# Side-chain replacements in a nanobody directed at Rpb6

The site on Rpb6, a subunit shared by the eukaryotic nuclear RNA polymerases, posed a problem of mixed chemistry. A threonine-rich loop containing proline and tyrosine ran into a helix bearing both positive and negative charges, so a binder had to cover nonpolar surface while accommodating the polar groups beside it. All structures and binding effects described here were predicted by computation, and none was measured.

Target sequence: MGGGEDPDNADPNDDNVVVSGDASAAAAAREAAKNTVTSEKDKKVPNDKRTTTPYMTKYEKARVLGTRALQISGNAPVLIDVEGMTDPLQIAAKELQEKKIPLVVRRYLPDGFYEDWTCEELLT

Starting nanobody: DVQLVESGGGLVQPGGSLRLSCAASGDTISNYIMGWYRQAPGKQRELVATITSDGSTYYADSVKGRFTISRDNAKNTVYLQMNSLRPEDTAVYYCNAFDEGGPDGGGQYWGQGTLVTVSS

Here is the predicted structure of the unmutated complex.
């Protein structure tokens, strides 16, 4: 009865969430989430109050491309016209350019709060 | 850790110009996304302009064509040239550095702000 259609998925272990930001805060959130997702939702910064950069960082871009390439290697549907490409990383790079990557970048702040940014909305 | 100190704020007439500076110390800004934010009394802090480590820029719609962000990595300094100033530009302006490096690539640092007042 639970759905994968929750638009505010707080689970940091979700394969569609790319974790960024403070590593200690991210690790603590991952450990806490084993007990309850509800407490993790309380730490999300509302989209209109986010203060981190609107740019995808170099670290985040590498993580997004790597994560997406692994998904493509595992037979995830490709969201662009591949035009003969077979290299999953090359395909993921084209998806990023076309703003088609269906991943969320989650930036943990040192206080344990986090901001969620879609790959579509981040500037490259 | 990087420390940021803004300067160049002050009182200016509408239509005037100011240049804000943000001097960084403790680390080089060459691998940071740098930005200017502002906060008017009673309002939420808002992004004004940002510049990536490779020089790509973004501006809020309210300042496009009037403000220019630039960086001088050799001087470890970021600038905001503000032209055609309006009373609604009155705010405390904050410099921001956002770390692009490593697993902690979500870290950000703020200056203490410099006041810009645009008034007759």
């Amino acid at each position: 009865m639970g759905g994968g259609e929750d638009p505010d998925n707080a689970d940091p272990n979700d394969d569609n969430v790319v974790v960024s930001g403070d590593a200690s805060a991210a690790a603590a959130a991952r450990e806490a989430a084993k007990n309850t997702v509800t407490s993790e939702k309380d730490k999300k910064v509302p989209n209109d109050k986010r203060t981190t950069t609107p740019y995808m960082t170099k670290y985040e871009k590498a993580r997004v491309l790597g994560t997406r390439a692994l998904q493509i290697s595992g037979n995830a549907p490709v969201l662009i016209d591949v035009e003969g490409m077979t290299d999953p990383l090359q395909i993921a790079a084209k998806e990023l350019q076309e703003k088609k990557i269906p991943l969320v970048v989650r930036r943990y702040l040192p206080d344990g709060f986090y901001e969620d940014w879609t790959c579509e909305e981040l500037l490259t | 850790d990087v420390q940021l100190v803004e300067s160049g704020g002050g009182l200016v007439q509408p239509g005037g110009s100011l240049r804000l500076s943000c001097a960084a110390s403790g680390d080089t800004i060459s691998n940071y996304i740098m930005g200017w934010y502002r906060q008017a009394p009673g309002k939420q802090r808002e992004l004004v302009a940002t510049i990536t480590s490779d020089g790509s820029t973004y501006y809020a719609d309210s300042v496009k064509g009037r403000f220019t962000i630039s960086r001088d990595n050799a001087k470890n300094t970021v600038y905001l040239q503000m032209n055609s100033l309006r009373p609604e530009d009155t705010a405390v302006y904050y410099c921001n550095a956002f770390d692009e490096g490593g697993p902690d690539g979500g870290g950000q640092y703020w200056g203490q702000g410099t006041l810009v007042t645009v008034s007759s």

In the starting model, binder residues I33 (CDR1) and F98 (CDR3) lay against target T53 and T57. Binder L47, T50, T52, S56 and Y58 gathered around target P54 and Y55, while binder S53 and E100 met target K58 at the start of the helix. Each candidate carried binder replacements made on the current lead, initially this nanobody, and was compared with that lead.

## F98Y

F98Y in CDR3 was favored by the calculation and became the current lead. Tyrosine kept the packing of phenylalanine against target T52, T53 and T57, though not against R107. A hydroxyl-bearing ring may have suited these partly polar threonines, but no new hydrogen bond appeared to explain the gain.

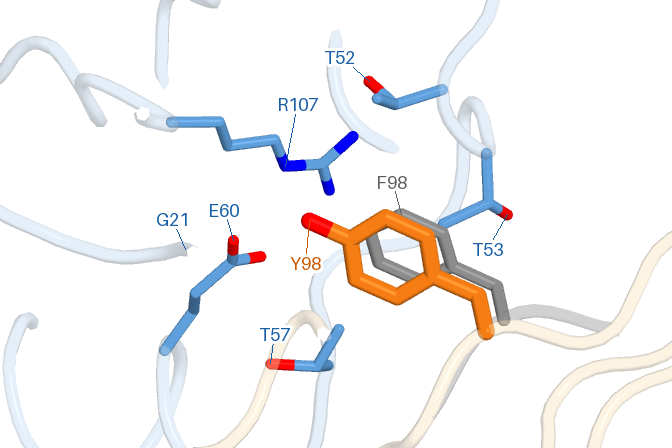
F98Y, with the old side chain in gray, the new one in orange, and target residues including T52, T53, T57 and R107 in blue. Each close-up shows one of several predicted models, with close polar atoms joined by dashes; the text goes by what most predictions agree on, which may be fewer bonds.

## N31V/S53N

N31V/S53N ranked worse and was discarded. Binder position 31 in CDR1 made no persistent contact as either residue. In CDR2, S53 had hydrogen-bonded to target K58, which the longer asparagine only grazed. Binder I33 also lost target T57, and binder Q108 lost target T52. The missing hydrogen bond was a plausible cause, although neither replacement was tested alone.

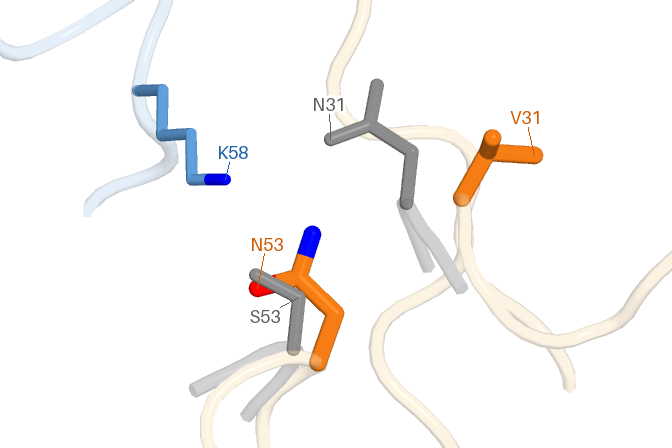
N31V/S53N, shown with target K58.

## Y98G

Y98G produced a large predicted loss, and tyrosine was retained. Glycine removed the ring that had covered target T52, T53 and T57, and the nanobody could no longer be placed reliably. This single replacement suggested that the side chain anchored the interface, although added backbone flexibility may also have contributed.

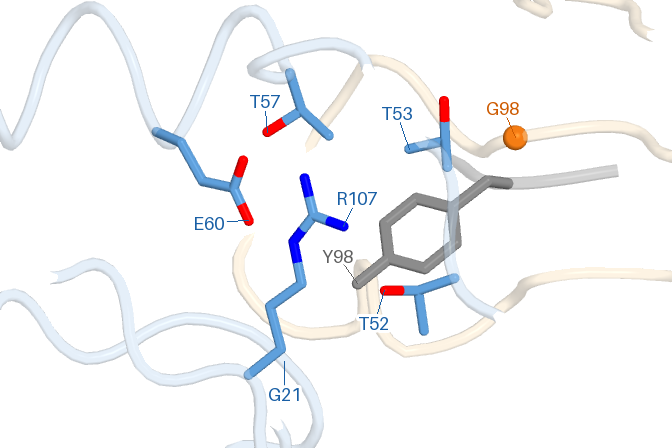
Y98G beside target T52, T53, T57 and R107.

## E100P/G102A

E100P/G102A in CDR3 was strongly disfavored. Binder E100 had formed backbone hydrogen bonds with target K58 and Y59, whereas proline merely brushed target T57. Alanine lost the glancing contact of G102 with target Y59. The nanobody shifted, and its I33, Y37 and S53 each lost a contact. Proline lacks an amide hydrogen and restricts the backbone, which may have disrupted pairing with the helix.

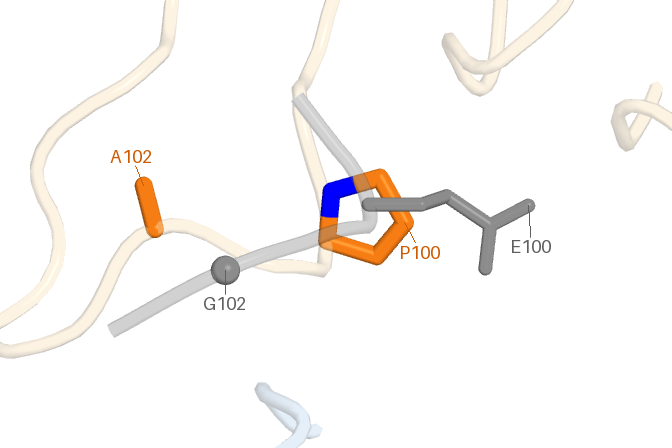
E100P/G102A, with the earlier binder superposed on the candidate.

## G106E

G106E in CDR3 left the ranking essentially unchanged and was not adopted. Glycine had only skimmed target G21. Glutamate made backbone hydrogen bonds with target G21 and D22, hydrogen-bonded to target T57, and packed against that threonine and target Y59. Its carboxylate also approached target E60, so repulsion may have offset the added contacts.

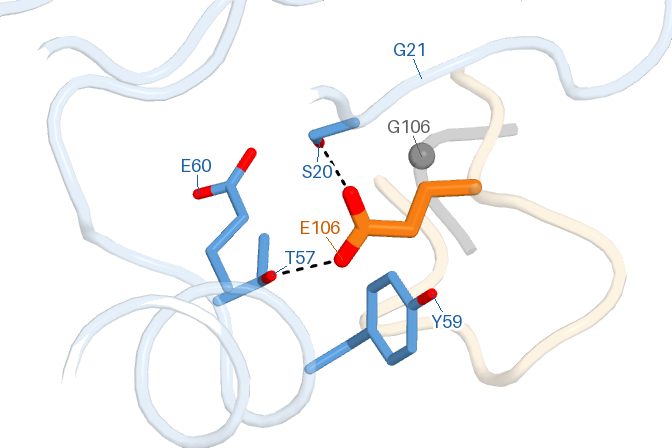
G106E among target G21, T57, Y59 and E60.

## T50Y/T52N

T50Y/T52N in CDR2 was predicted to weaken binding greatly. Both binder threonines had rested against target Y55, with T50 also meeting target P54, and the candidate had no dependable binding geometry. A bulky tyrosine might have crowded this patch, or asparagine might have covered the ring poorly, but the two effects could not be separated.

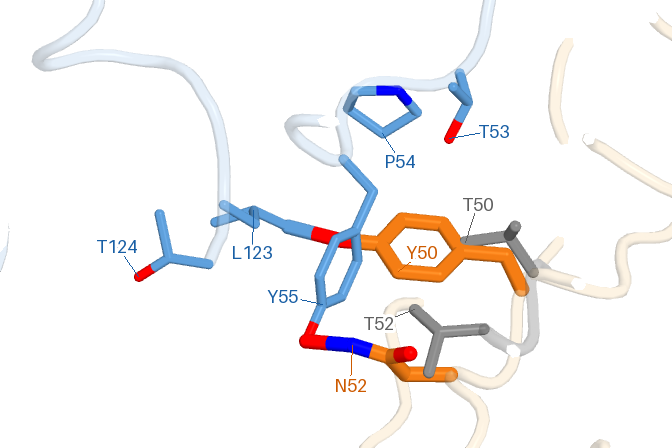
T50Y/T52N near target P54, Y55 and L123.

## Y98F/P103L

Y98F/P103L ranked far worse. Phenylalanine regained target R107 while keeping the threonine contacts. Leucine lay against target V19, S20, A23 and Y59, where the CDR3 proline had only grazed the last two, and binder S56 lost target Y55. Reversing the favorable F98Y replacement probably contributed, but the contacts did not explain the size of the loss.

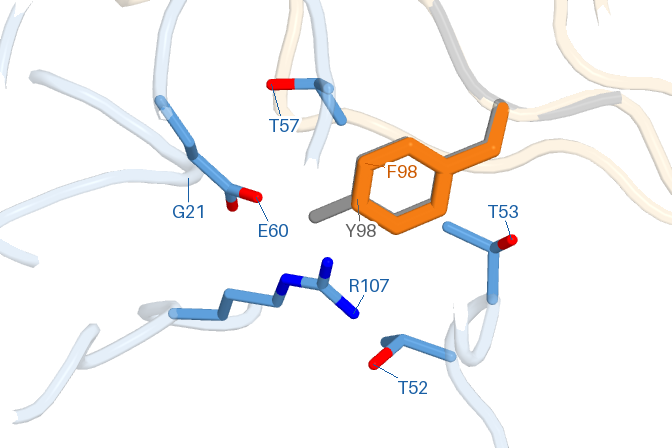
Y98F with target T52, T53, T57 and R107.

## I33R/T57S/Y98R

The calculation strongly disfavored I33R/T57S/Y98R and found no reliable placement for it. Binder I33 and Y98 had shared target T53 and T57, and two long, cationic arginines probably fitted that uncharged patch poorly. Binder T57 had hydrogen-bonded to target Y55 through its backbone, an interaction that serine could in principle have kept.

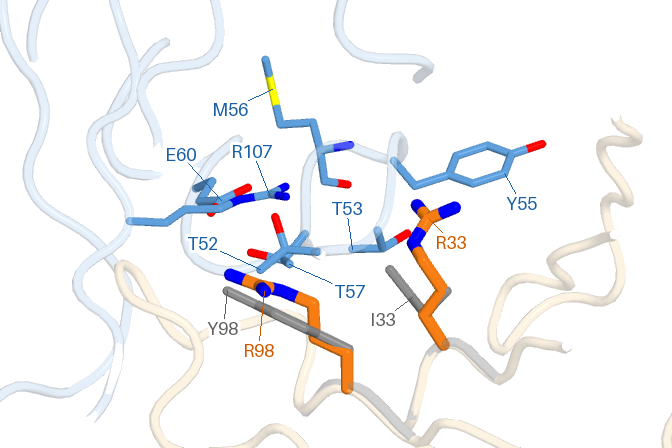
I33R/Y98R overlaid on the earlier pose, with target T53, Y55, T57 and R107.

## Y98I/G102I

Y98I/G102I gave a large predicted loss, with the nanobody's position left uncertain. Binder Y98 had covered the target threonines, while G102 had lightly touched target Y59. Branched isoleucine may have been a poor substitute for a flat ring despite being hydrophobic, although added bulk at position 102 could also have interfered.

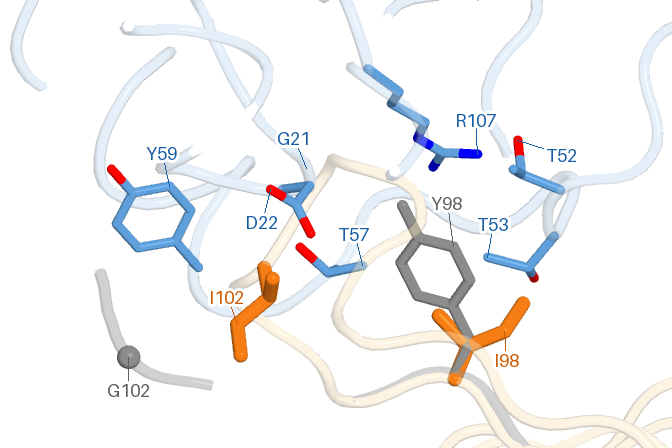
Y98I/G102I overlaid on the earlier pose, with target T52, T53, T57 and Y59.

## G101D/G105Y/G106Y

G101D/G105Y/G106Y ranked far below the current lead. These CDR3 glycines had made only marginal contacts. Binder D101 now formed a salt bridge with target K58, Y105 engaged target G21, T52, T53, R107 and Y108, and Y106 lay against target L109 and P110. However, the nanobody moved: its I33 left target T53 and T57 for Y55, and its Y37 lost a hydrogen bond to target T51. The new contacts apparently did not compensate for that displacement.

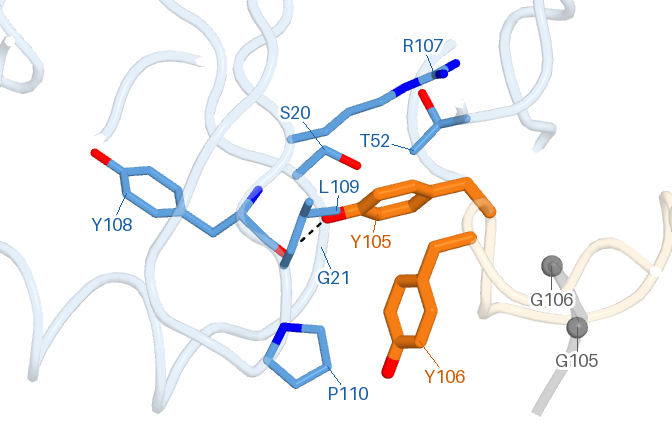
G105Y/G106Y near target G21, R107, L109 and P110, with the earlier binder superposed.

## Y58K/G101Y

Y58K/G101Y was predicted to strengthen binding and joined F98Y in the current lead. The new CDR2 lysine kept the tyrosine's contacts with target Y55 and L123 and added P54, presumably through its methylene chain. Binder Y101 packed against target K58, whereas glycine had only brushed target Y59. Target K58 also exchanged its hydrogen bond with binder S53 for a salt bridge with binder D54. Either replacement, or both, could have supplied the gain.

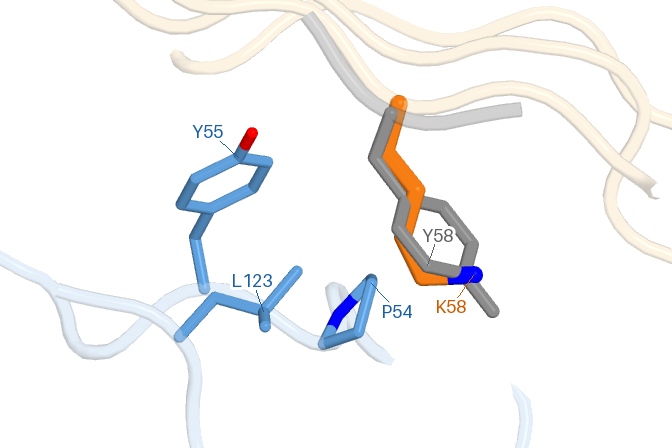
Y58K beside target P54, Y55 and L123.

## T52I/Y98N/G106Y

A large predicted loss followed T52I/Y98N/G106Y, for which no convincing complex emerged. Binder T52 had contacted target Y55, Y98 had covered the target threonines, and G106 had skimmed target G21 and D22. Exchanging the ring for a small amide was a likely cause, though the other replacements also added bulk near the interface.

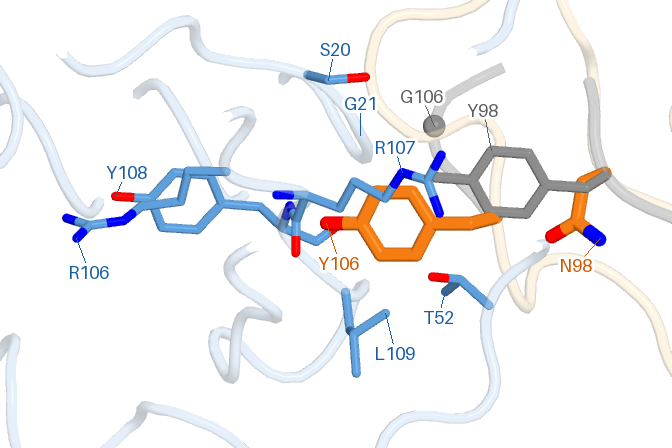
Y98N/G106Y overlaid on the earlier pose, with target G21, T52, R107 and L109.

## I33L

I33L in CDR1 was strongly disfavored by the calculation. Isoleucine had sat against target T53 and T57, and with leucine the nanobody had no well-defined placement. Because these isomers have similar size and hydrophobicity, the result pointed to shape: branching next to the backbone probably fitted the threonines in a way that leucine could not reproduce.

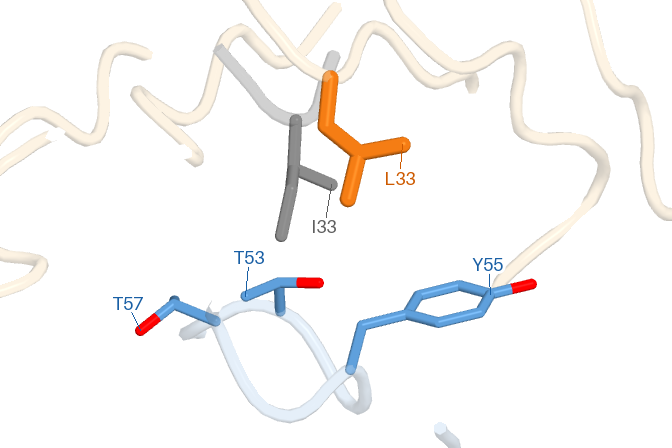
I33L with target T53, Y55 and T57.

## D54P/S56L/Y98V

D54P/S56L/Y98V ranked far worse and yielded no trustworthy arrangement. The replacements removed the carboxylate paired with target K58, enlarged a small residue lying against target Y55, and shortened the side chain covering the target threonines. With several parts of the interface altered together, no single cause could be assigned.

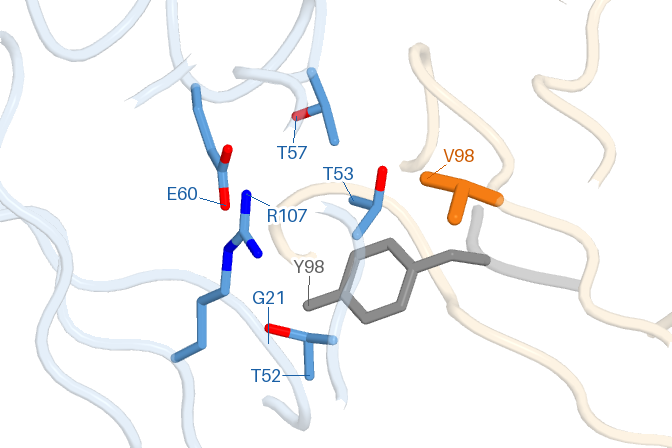
Y98V near target T52, T53, T57 and R107.

## Y98S/G106I

Y98S/G106I was predicted to weaken binding sharply, and its orientation on the target was unresolved. Serine kept a hydroxyl but lacked the ring that had spanned target T52, T53 and T57, so the loss was consistent with a need for that ring. Isoleucine, replacing a glycine that had grazed target G21 and D22, may also have contributed.

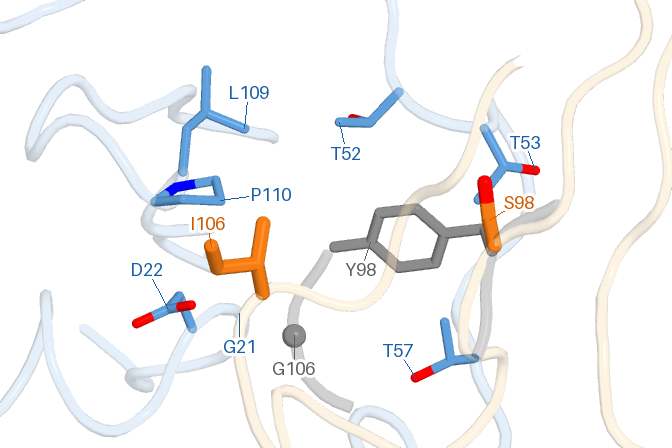
Y98S/G106I overlaid on the earlier pose, with target G21, D22, T52, T53 and T57.

## T52V/T57Y/Y98Q

T52V/T57Y/Y98Q brought a large predicted loss. Binder V52 still packed against target Y55, and binder Y57 preserved the backbone hydrogen bond to it. Glutamine, however, reached only T53 among the target threonines. Binder D54 also lost its salt bridge, and binder K58 lost target Y55. Reduced coverage at position 98 was again a plausible contributor.

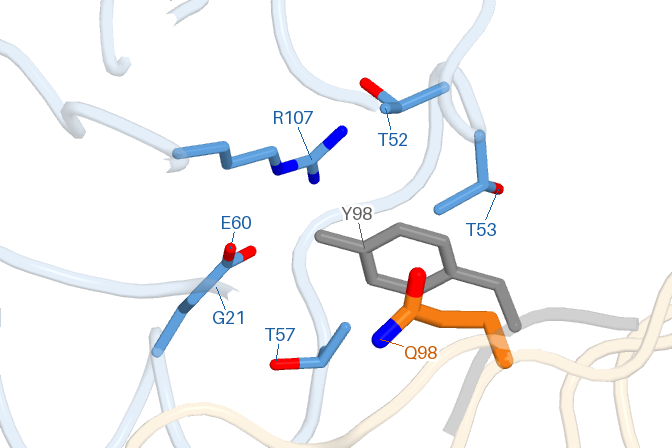
Y98Q beside target T52, T53, T57 and R107.

## K58L/Y101F/P103A

K58L/Y101F/P103A ranked about level with the current lead and was not carried forward. Leucine kept the lysine's contacts with target P54, Y55 and L123, and phenylalanine stayed against target K58. Alanine made less contact with target Y59 than proline had, and binder T50 lost target P54. Unless opposing effects canceled, neither the charge at binder position 58 nor the hydroxyl at 101 was essential.

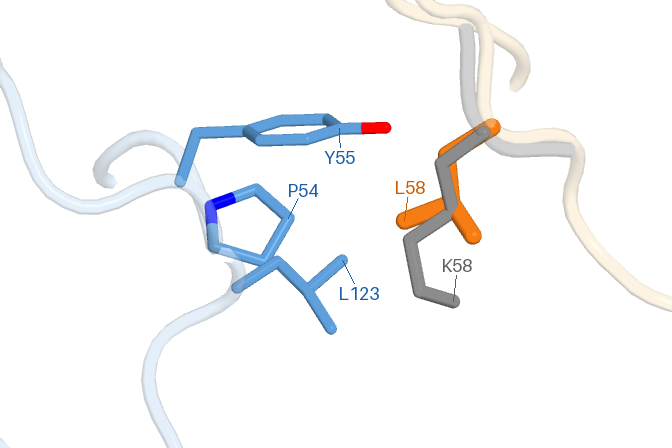
K58L with target P54, Y55 and L123.

## D54E/E100D/P103L

D54E/E100D/P103L gave a predicted gain and became the current lead. Binder E54 maintained the salt bridge to target K58. The shorter D100 added another to that lysine while preserving the backbone hydrogen bonds with target K58 and Y59. Leucine gave up the proline's packing against target Y59 and found no lasting partner. Binder S53 regained its hydrogen bond to target K58, and binder G105 paired its backbone with that of target A23. Fuller engagement of the lysine was a reasonable explanation, although no replacement was isolated.

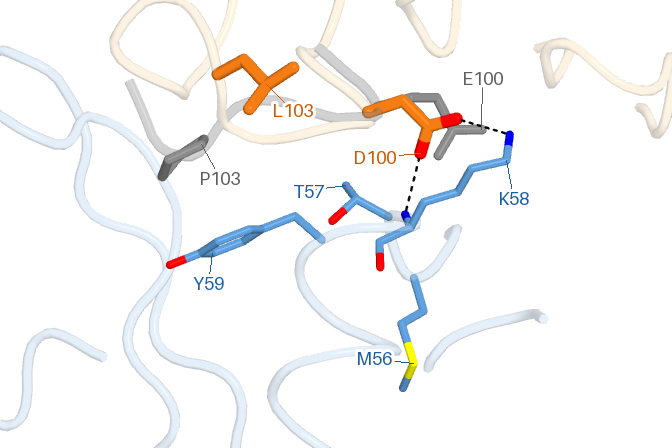
E100D/P103L with target M56, T57, K58 and Y59.

## D54E/Y58K/F98Y/E100D/G101Y/P103L

The best design overall combined these replacements, ranked far better than the starting nanobody, and had a confidently predicted interface.

Final sequence: DVQLVESGGGLVQPGGSLRLSCAASGDTISNYIMGWYRQAPGKQRELVATITSEGSTKYADSVKGRFTISRDNAKNTVYLQMNSLRPEDTAVYYCNAYDDYGLDGGGQYWGQGTLVTVSS

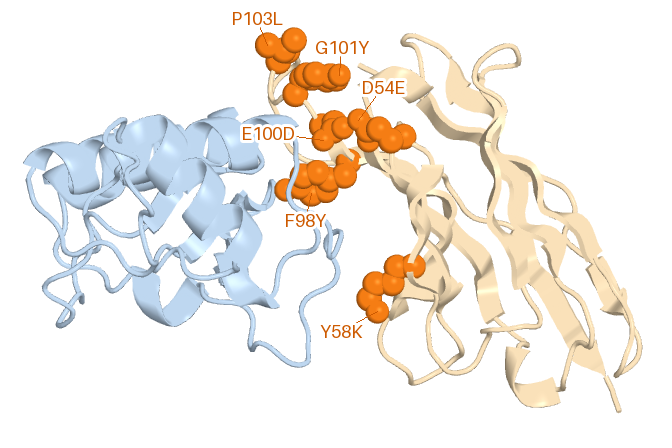
The whole final complex, with the target in pale blue, the binder in pale orange, and side chains differing from the start as orange spheres.

Over the target's threonine loop, the predictions favored isoleucine at binder position 33 and an aromatic ring, preferably tyrosine, at 98. Around target P54 and Y55, the best design retained binder L47, the small T50, T52 and S56, and a backbone hydrogen bond from position 57. Lysine or leucine served at binder position 58, and framework Y37 hydrogen-bonded to the backbone of target T51.

At the helix, the predictions favored surrounding target K58 with acidic side chains at binder positions 54 and 100, serine at 53 and an aromatic ring at 101, with the backbone at 100 free to hydrogen-bond. They disfavored even leucine at 33 and every candidate lacking a ring at 98, as well as combinations placing proline at 100, tyrosine at 50 or tyrosines at 105 and 106. Added contacts brought no predicted benefit when they came with an acid near target E60 or with displacement from the threonine loop.